Client: A methionine stands out at this site, in a helix dotted with acidic residues. The target is the stage 0 sporulation protein A homolog from Acetobacterium, possibly just one domain of it.

Target sequence: MNNQIACYIADDSSLIRKIMSGICDEMGLSVLAEYENGDSMYESLTMLERTSPDVIFLDINMPGRSGKDLLDLLLDLNPEFIIIIVSSVDDTLLIKECLELGASNFIHKNTGKNAMKEIITTTLKNNGLV

Starting antibody Fv: VH: QVQLVQSGAEVKKPGSSVKVSCKASGGTLSRAVISWVRQAPGQGLEWMGSILVMFGKTNYAQKFQGRVTITADESTSTAYMELSSLRSEDTAVYYCARSEFLAFAHWGQGTLVTVSS VL: DIQMTQSPSSVSASVGDRVTITCRASQGIRKRLNWYQQKPGKAPKLLIYAAKRLQSGVPSRFSGSGSGTDFTLTISSLQPEDFATYYCQQVYIRYTFGQGTKVEIK

Computed backbone of the complex, before any changes:
Amino acid sequence: MNNQIACYIADDSSLIRKIMSGICDEMGLSVLAEYENGDSMYESLTMLERTSPDVIFLDINMPGRSGKDLLDLLLDLNPEFIIIIVSSVDDTLLIKECLELGASNFIHKNTGKNAMKEIITTTLKNNGLV
Amino acid sequence: QVQLVQSGAEVKKPGSSVKVSCKASGGTLSRAVISWVRQAPGQGLEWMGSILVMFGKTNYAQKFQGRVTITADESTSTAYMELSSLRSEDTAVYYCARSEFLAFAHWGQGTLVTVSS
Amino acid sequence: DIQMTQSPSSVSASVGDRVTITCRASQGIRKRLNWYQQKPGKAPKLLIYAAKRLQSGVPSRFSGSGSGTDFTLTISSLQPEDFATYYCQQVYIRYTFGQGTKVEIK
Repeated sequence: MNNQIACYIADDSSLIRKIMSGICDEMGLSVLAEYENGDSMYESLTMLERTSPDVIFLDINMPGRSGKDLLDLLLDLNPEFIIIIVSSVDDTLLIKECLELGASNFIHKNTGKNAMKEIITTTLKNNGLV
Repeated sequence: QVQLVQSGAEVKKPGSSVKVSCKASGGTLSRAVISWVRQAPGQGLEWMGSILVMFGKTNYAQKFQGRVTITADESTSTAYMELSSLRSEDTAVYYCARSEFLAFAHWGQGTLVTVSS
Repeated sequence: DIQMTQSPSSVSASVGDRVTITCRASQGIRKRLNWYQQKPGKAPKLLIYAAKRLQSGVPSRFSGSGSGTDFTLTISSLQPEDFATYYCQQVYIRYTFGQGTKVEIK
């Protein structure tokens, strides 16, 4: 059985998904699935059709269902989900609201690779995964 | 508080179908995952399938694929399970359950379905 | 599908006894395991989710532990209302119940 920390990535940008997947690979994290659509990810998680992740990287700027509403749905489904918000938004209030709702951390899309790895490592340690 | 009330007991002949209802109260069904679990006399619990009501998305246990149909009517807050081509081995109590935190937190009272020739 | 095997199939115990029930998964399921109690003629009742989290309203004498493939439900001091059948359930990929463990009065 694979003991790697498992991840989902939800972002409508193929470039961002590629960057995040690359970072996960370098850190030894297993990217089990990628989603362009928040509702598709939510369906997969609720129906247990595939292996559930340990960590979800969630773009709050995806079209359709708001990232904040999706975050609420995910934590209502399982408050133990480790959710790292990925944002290109400079809106400090939106990030603060997501953290208050229960997001575990956040990453700006313009953050350098090493800083992203530090954020991910800190989040994993704070949640007892490493 | 969420409550699930199921339809009454049924007696069926082999080869027929049964449709059991599960009416929810005390909460919205729209975001719910409703699952169906059966228990034959003196036996354990067996998951049959589930529905995510919001999208009508279903997932069935392989054993029941092709014989079970799970539906929901959000306007009446009711989920349904239909099992076709009944056999005597399908005699069981059928439960509906609603998930919280990926666990079946709320259960209906059960519906006895007896299949006899 | 993931198979779940409980041990023992039944246990005879007295009020006040410590009772331990185990559940083994056919593959690693992290902590995606629940425990249920069922009394005759009644629907199952959720006791523990996420391997060790106690459901609201469940007495603290119930505890869960384990991760990966091996899980344990413990009743620290058995009470008269605890004589029942106990089921584990994996929620890693779909749903699979263990076959059950009946706790009987000695």

Consultant: That is M47. Binder residues carry HC or LC, for heavy or light chain, and the rest are the target's, all numbered sequentially along each chain. Every structure and binding outcome here is computed, not measured. Each candidate is compared with the reference, the best design so far.

Client: I need a binder at least as good as the reference. Does HC F55E clear that bar?

Consultant: No, it is predicted to fall far short. In CDR-H2, HC F55 rests against D39 and E43. Glutamate gives no reliable pose, plausibly because it trades a packing ring for a negative charge beside two others.

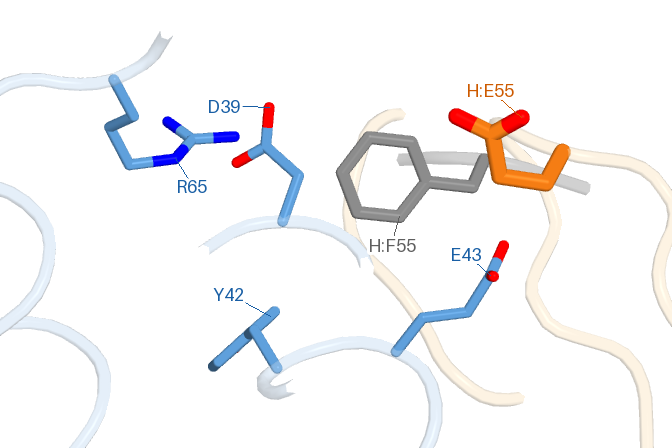
HC F55E beside D39 and E43, with the old side chain gray, the new one orange and target residues blue. These views use one predicted model apiece and draw its polar contacts as dashes; the discussion ignores those that don't recur across predictions.

Client: Does LC R30Y/I93Q tighten or loosen the modelled complex?

Consultant: It loosens it. In CDR-L1, LC R30 forms a salt bridge with D54 and hydrogen-bonds to the Q4 backbone, whereas tyrosine only leans on D54. In CDR-L3, glutamine merely grazes T51, where isoleucine packs. Either loss could be responsible.

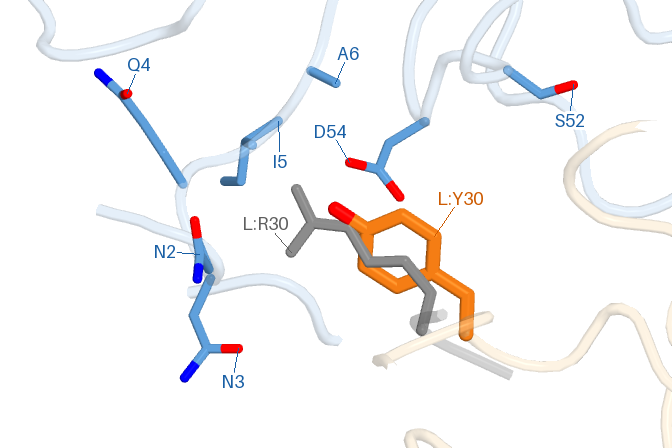
LC R30Y near Q4 and D54.

Client: Should HC V33T bind worse than the reference?

Consultant: No, it is expected to bind about the same. Threonine resembles valine in shape and keeps this CDR-H1 position against T46. A salt bridge and a hydrogen bond appear elsewhere without evident benefit, so the reference stays.

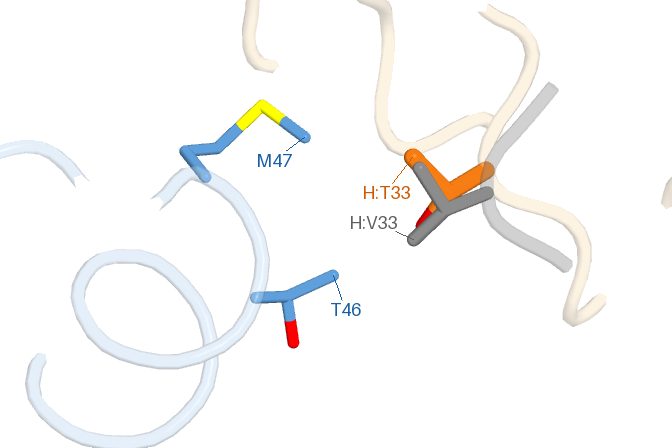
HC V33T with T46 and M47.

Client: Does HC F55L with LC Y95S reduce affinity?

Consultant: Yes, predicted affinity drops sharply, and no pose is trustworthy. Two rings disappear together, one from D39 and E43, the other, in CDR-L3, from L48. Smaller side chains may leave both patches uncovered, but I cannot divide the blame.

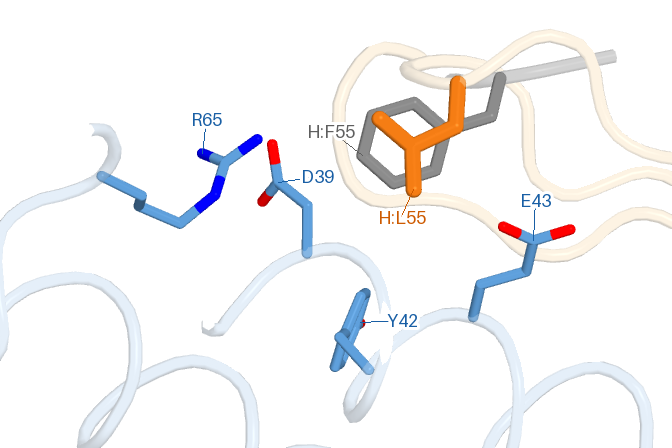
HC F55L near D39, Y42 and E43.

Client: Is LC Y92E an upgrade?

Consultant: Yes, a predicted upgrade, and the new reference. Glutamate packs against T51 as tyrosine does, so this CDR-L3 contact does not explain the gain. Small shifts may help: HC K57 now meets M47, and LC R30 hydrogen-bonds to the S52 backbone.

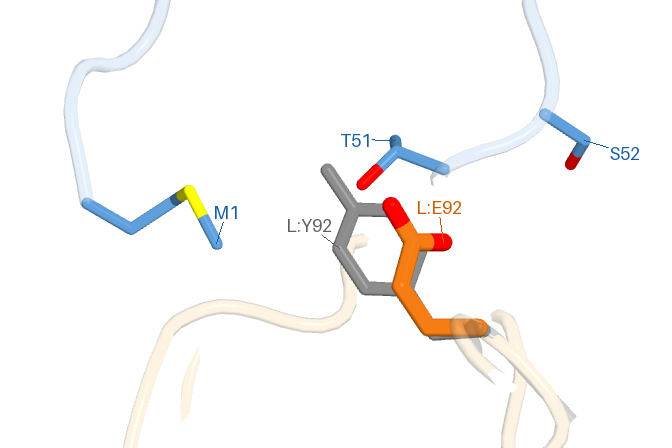
LC Y92E beside T51 and S52.

Client: Briefly: LC E92I/Y95W and binding?

Consultant: It improves in the model, and both replacements carry forward. Isoleucine keeps T51 and adds a backbone hydrogen bond with S52. Tryptophan spans M47 and L48, where tyrosine covers only L48, and HC S50 and HC L52 also settle against M47. Burying more of this hydrophobic pair probably helps, though neither replacement is tested alone.

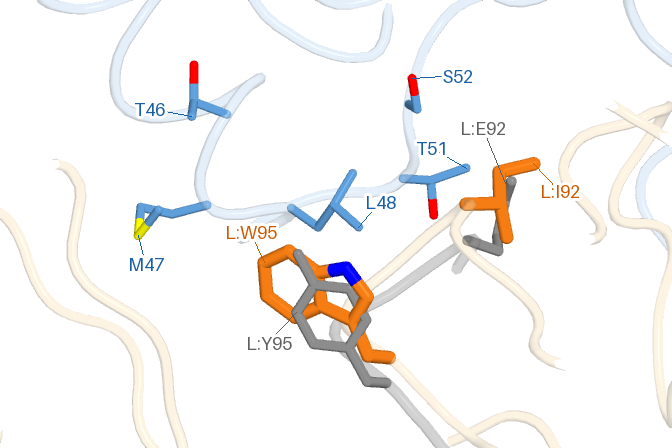
LC E92I/Y95W with M47, L48, T51 and S52.

Client: Does HC F55Y with LC R94G at least match that reference?

Consultant: No, the prediction falls short. The new hydroxyl hydrogen-bonds to D39 and R65, and glycine preserves the CDR-L3 backbone bond with L48. However, the ring leaves Y42, and heavy-chain packing on T46 and M47 thins, which may outweigh the added bonds.

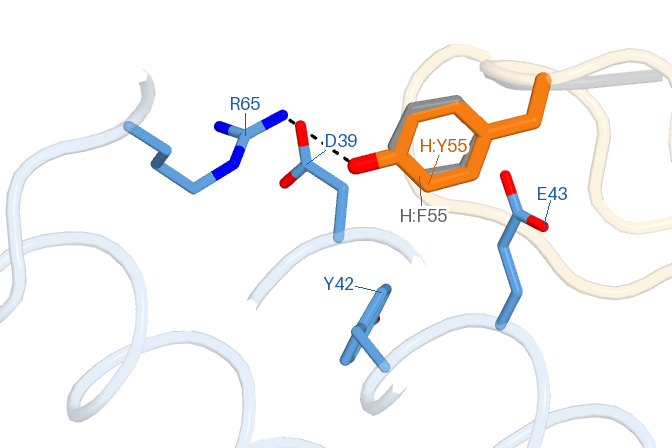
HC F55Y with D39, Y42, E43 and R65.

Client: In the model, is the complex tighter or looser with HC K57R and LC R30L?

Consultant: Looser. In CDR-H2, arginine adds a salt bridge with E43 to the one lysine makes with E49. But leucine still touches D54 without pairing with its charge or bonding to S52, and HC R31 loses its bridge to D72. Those losses seem the likelier cause.

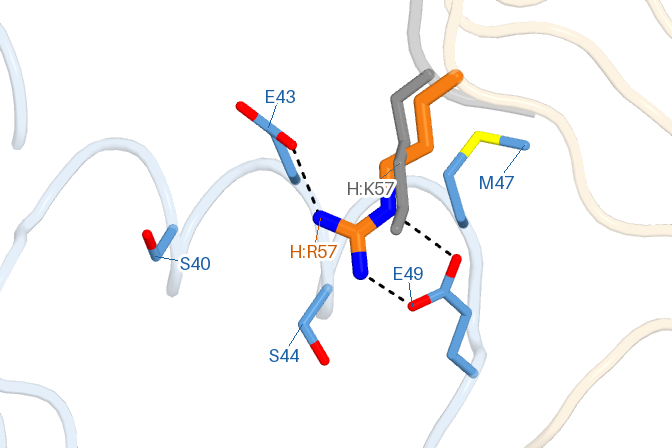
HC K57R near E43, M47 and E49.

Client: We are deciding what to keep. Should HC S99L with LC R94G bind worse?

Consultant: No, it should bind better, according to the prediction, and it becomes the reference. In CDR-H3, serine has no stable contact, while leucine reaches L77 and HC F101 regains a backbone bond with that residue. Glycine again keeps the L48 bond, which needs no side chain. The leucine pairing is a plausible cause, but is not isolated.

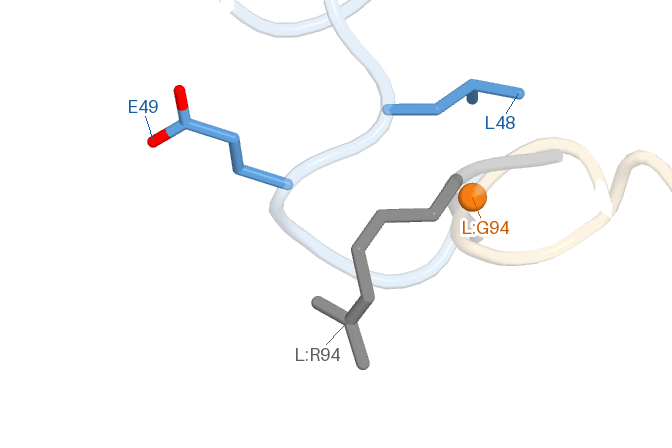
LC R94G beside L48 and E49.

Client: Does HC F55Y/F101K lower affinity?

Consultant: No, computed affinity seems steady, and the reference stands. Tyrosine again bonds to D39 and R65 without an evident net gain. Lysine keeps phenylalanine's backbone bond with L77 and its packing on P79, presumably using its hydrocarbon stem.

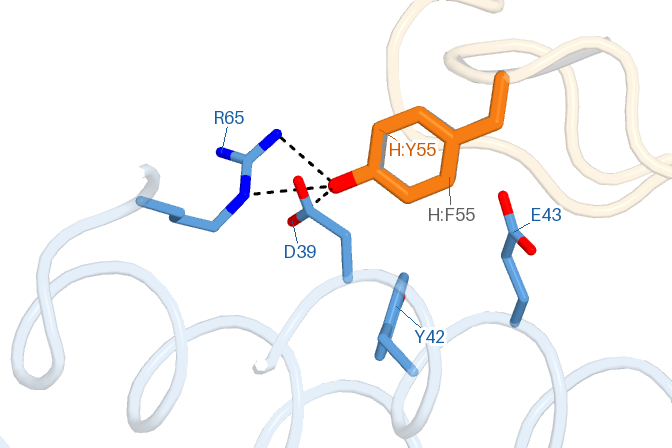
HC F55Y near D39, E43 and R65.

Client: Is HC F101I an upgrade?

Consultant: No, more of a sidegrade in the model, so it is not kept. Isoleucine preserves the same L77 and P79 contacts, suggesting that this position needs no aromatic ring.

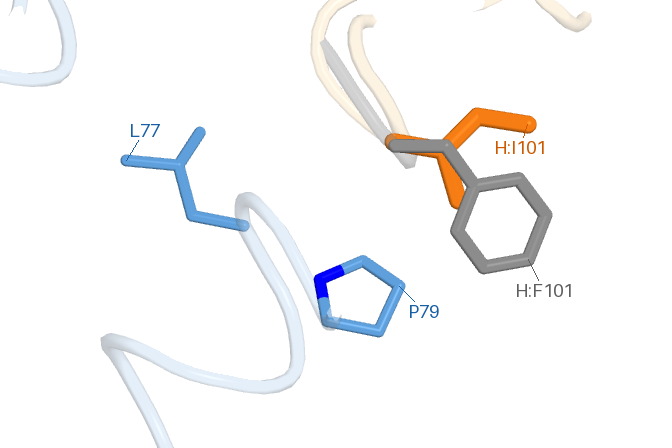
HC F101I with L77 and P79.

Client: Briefly: HC R31N with LC V91I, and binding?

Consultant: Predicted binding is badly impaired. From CDR-H1, HC R31 forms salt bridges with D69 and D72 and lies against L73. Short, neutral asparagine loses both bridges and only brushes L73. LC position 91 is peripheral with either side chain, so I suspect the lost arginine, without a separate test.

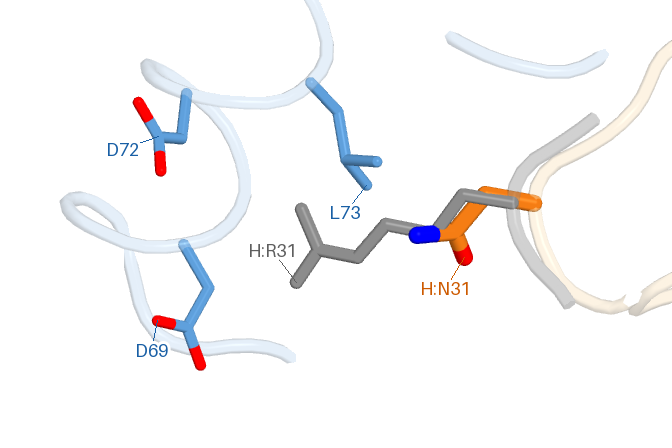
HC R31N with D69, D72 and L73.

Client: Does HC K57R alone clear the bar?

Consultant: Yes, it matches the reference in the prediction, without displacing it. Lysine here packs on E43 and M47. Arginine keeps M47 and bridges to E43 and E49, perhaps too close to solvent to gain much. This points toward LC R30L in the earlier paired loss, although the reference has since changed.

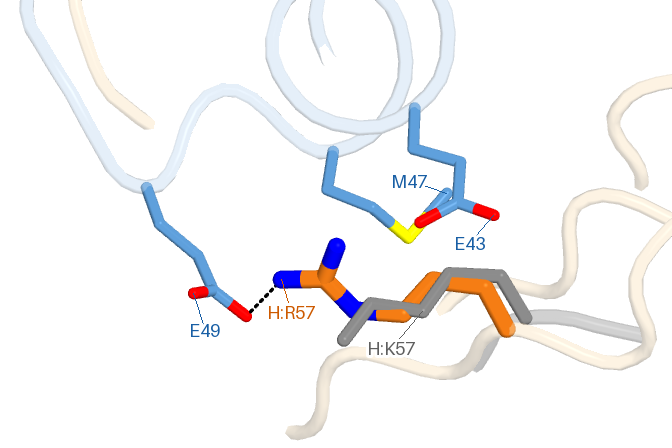
HC K57R with E43, M47 and E49.

Client: Does HC S50I/N59R tighten or loosen the computed complex?

Consultant: Neither, so the reference holds. In CDR-H2, isoleucine packs on M47, which serine only skims, and arginine bonds to the L48 backbone as well as the M47 backbone that asparagine already reaches. Meanwhile HC L99 loses L77, so the changes may cancel.

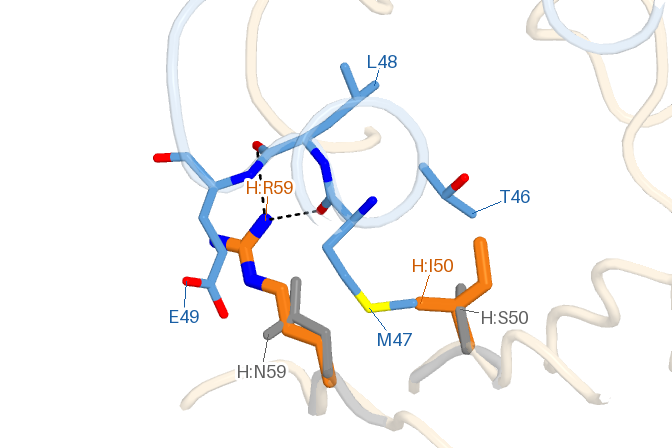
HC S50I/N59R with M47, L48 and E49.

Client: Should LC R30F bind worse than the reference?

Consultant: Yes, far worse by prediction. Phenylalanine touches D54 but offers neither the salt bridge nor the hydrogen bond to S52. LC R32 picks up a bridge to D54, yet does not rescue the candidate. This lone replacement isolates the value of LC R30.

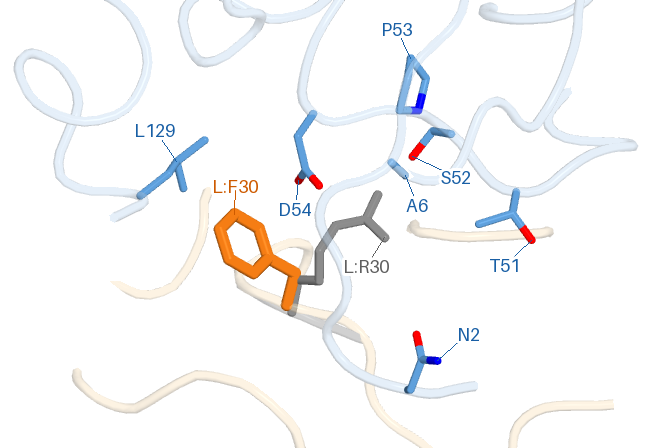
LC R30F near S52, P53 and D54.

Client: Does HC L102F with LC R30F reduce affinity?

Consultant: Yes, modelled affinity falls steeply. In CDR-H3, phenylalanine retains leucine's contacts with L77 and N78 and extends to L48, S52 and F81. But LC F30 rests on N3, with the arginine's bonds gone. LC R30F is very costly by itself, so the value of HC L102F remains open.

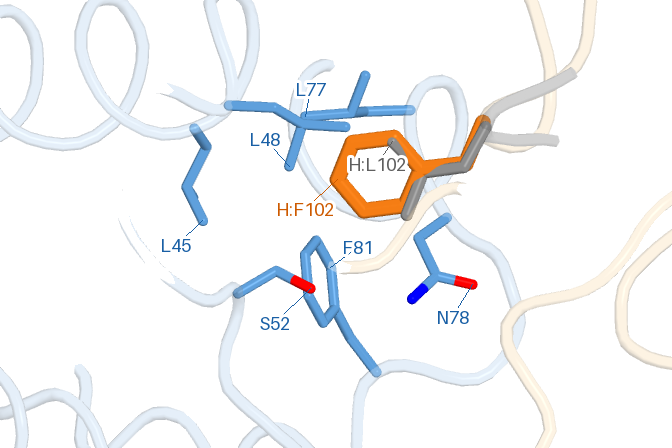
HC L102F among L48, S52, L77, N78 and F81.

Client: Is HC F101Y with LC I92D an upgrade?

Consultant: No, a predicted downgrade. Tyrosine keeps L77 and P79 and adds a backbone bond with D76. Aspartate loses isoleucine's snug contact with T51 and its backbone bond with S52, making it the likelier culprit. Charge alone is a poor explanation, since glutamate does well there earlier. Aspartate may simply be too short.

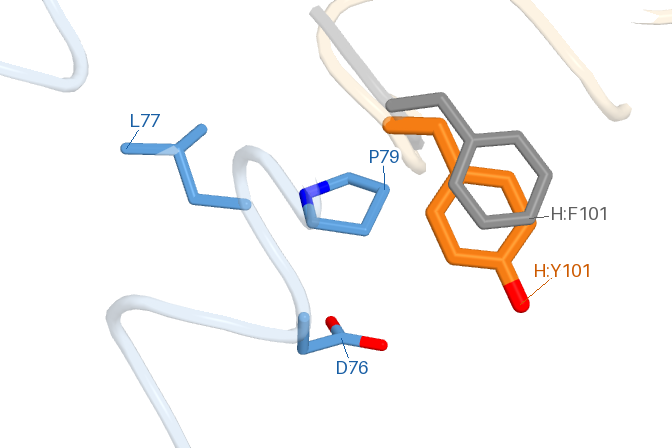
HC F101Y near D76, L77 and P79.

Client: Which design is best overall?

Consultant: The one carrying HC S99L and LC Y92I/R94G/Y95W. It is predicted to bind far better than the start, with a confidently modelled interface.

Final sequence: VH: QVQLVQSGAEVKKPGSSVKVSCKASGGTLSRAVISWVRQAPGQGLEWMGSILVMFGKTNYAQKFQGRVTITADESTSTAYMELSSLRSEDTAVYYCARLEFLAFAHWGQGTLVTVSS VL: DIQMTQSPSSVSASVGDRVTITCRASQGIRKRLNWYQQKPGKAPKLLIYAAKRLQSGVPSRFSGSGSGTDFTLTISSLQPEDFATYYCQQVIIGWTFGQGTKVEIK

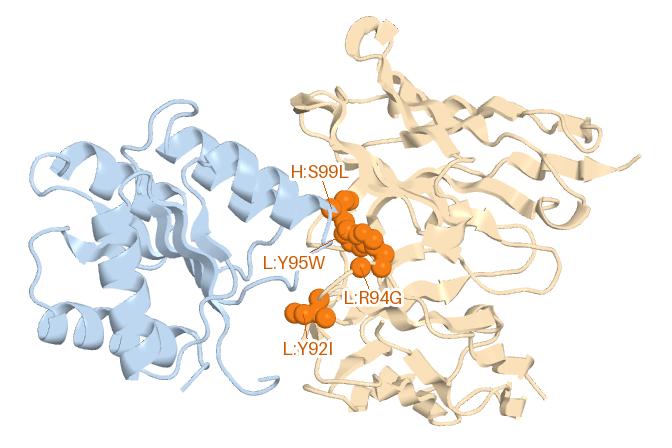
The whole final complex, with the target pale blue, the binder pale orange and side chains that differ from the start as orange spheres.

Client: What does this target want from a binder?

Consultant: The predictions favor hydrophobic packing flanked by arginines that reach the target's aspartates. Keep LC R30 for D54 and S52 and, on less direct evidence, HC R31 for D69 and D72. Keep a ring at HC position 55 against D39 and E43. The best combination also sets LC W95 on L48, LC I92 on T51, and HC L99 and HC L102 on L77.

Backbone bonds with L48 and L77 persist through different side chains at LC position 94 and HC position 101. HC positions 33 and 57 tolerate the conservative replacements tried, and extra polar bonds from CDR-H2 bring no evident gain. The predictions argue against glutamate at HC position 55, against trading either key arginine for a neutral residue and, more tentatively, against aspartate at LC position 92 or shrinking the rings at HC position 55 and LC position 95 together.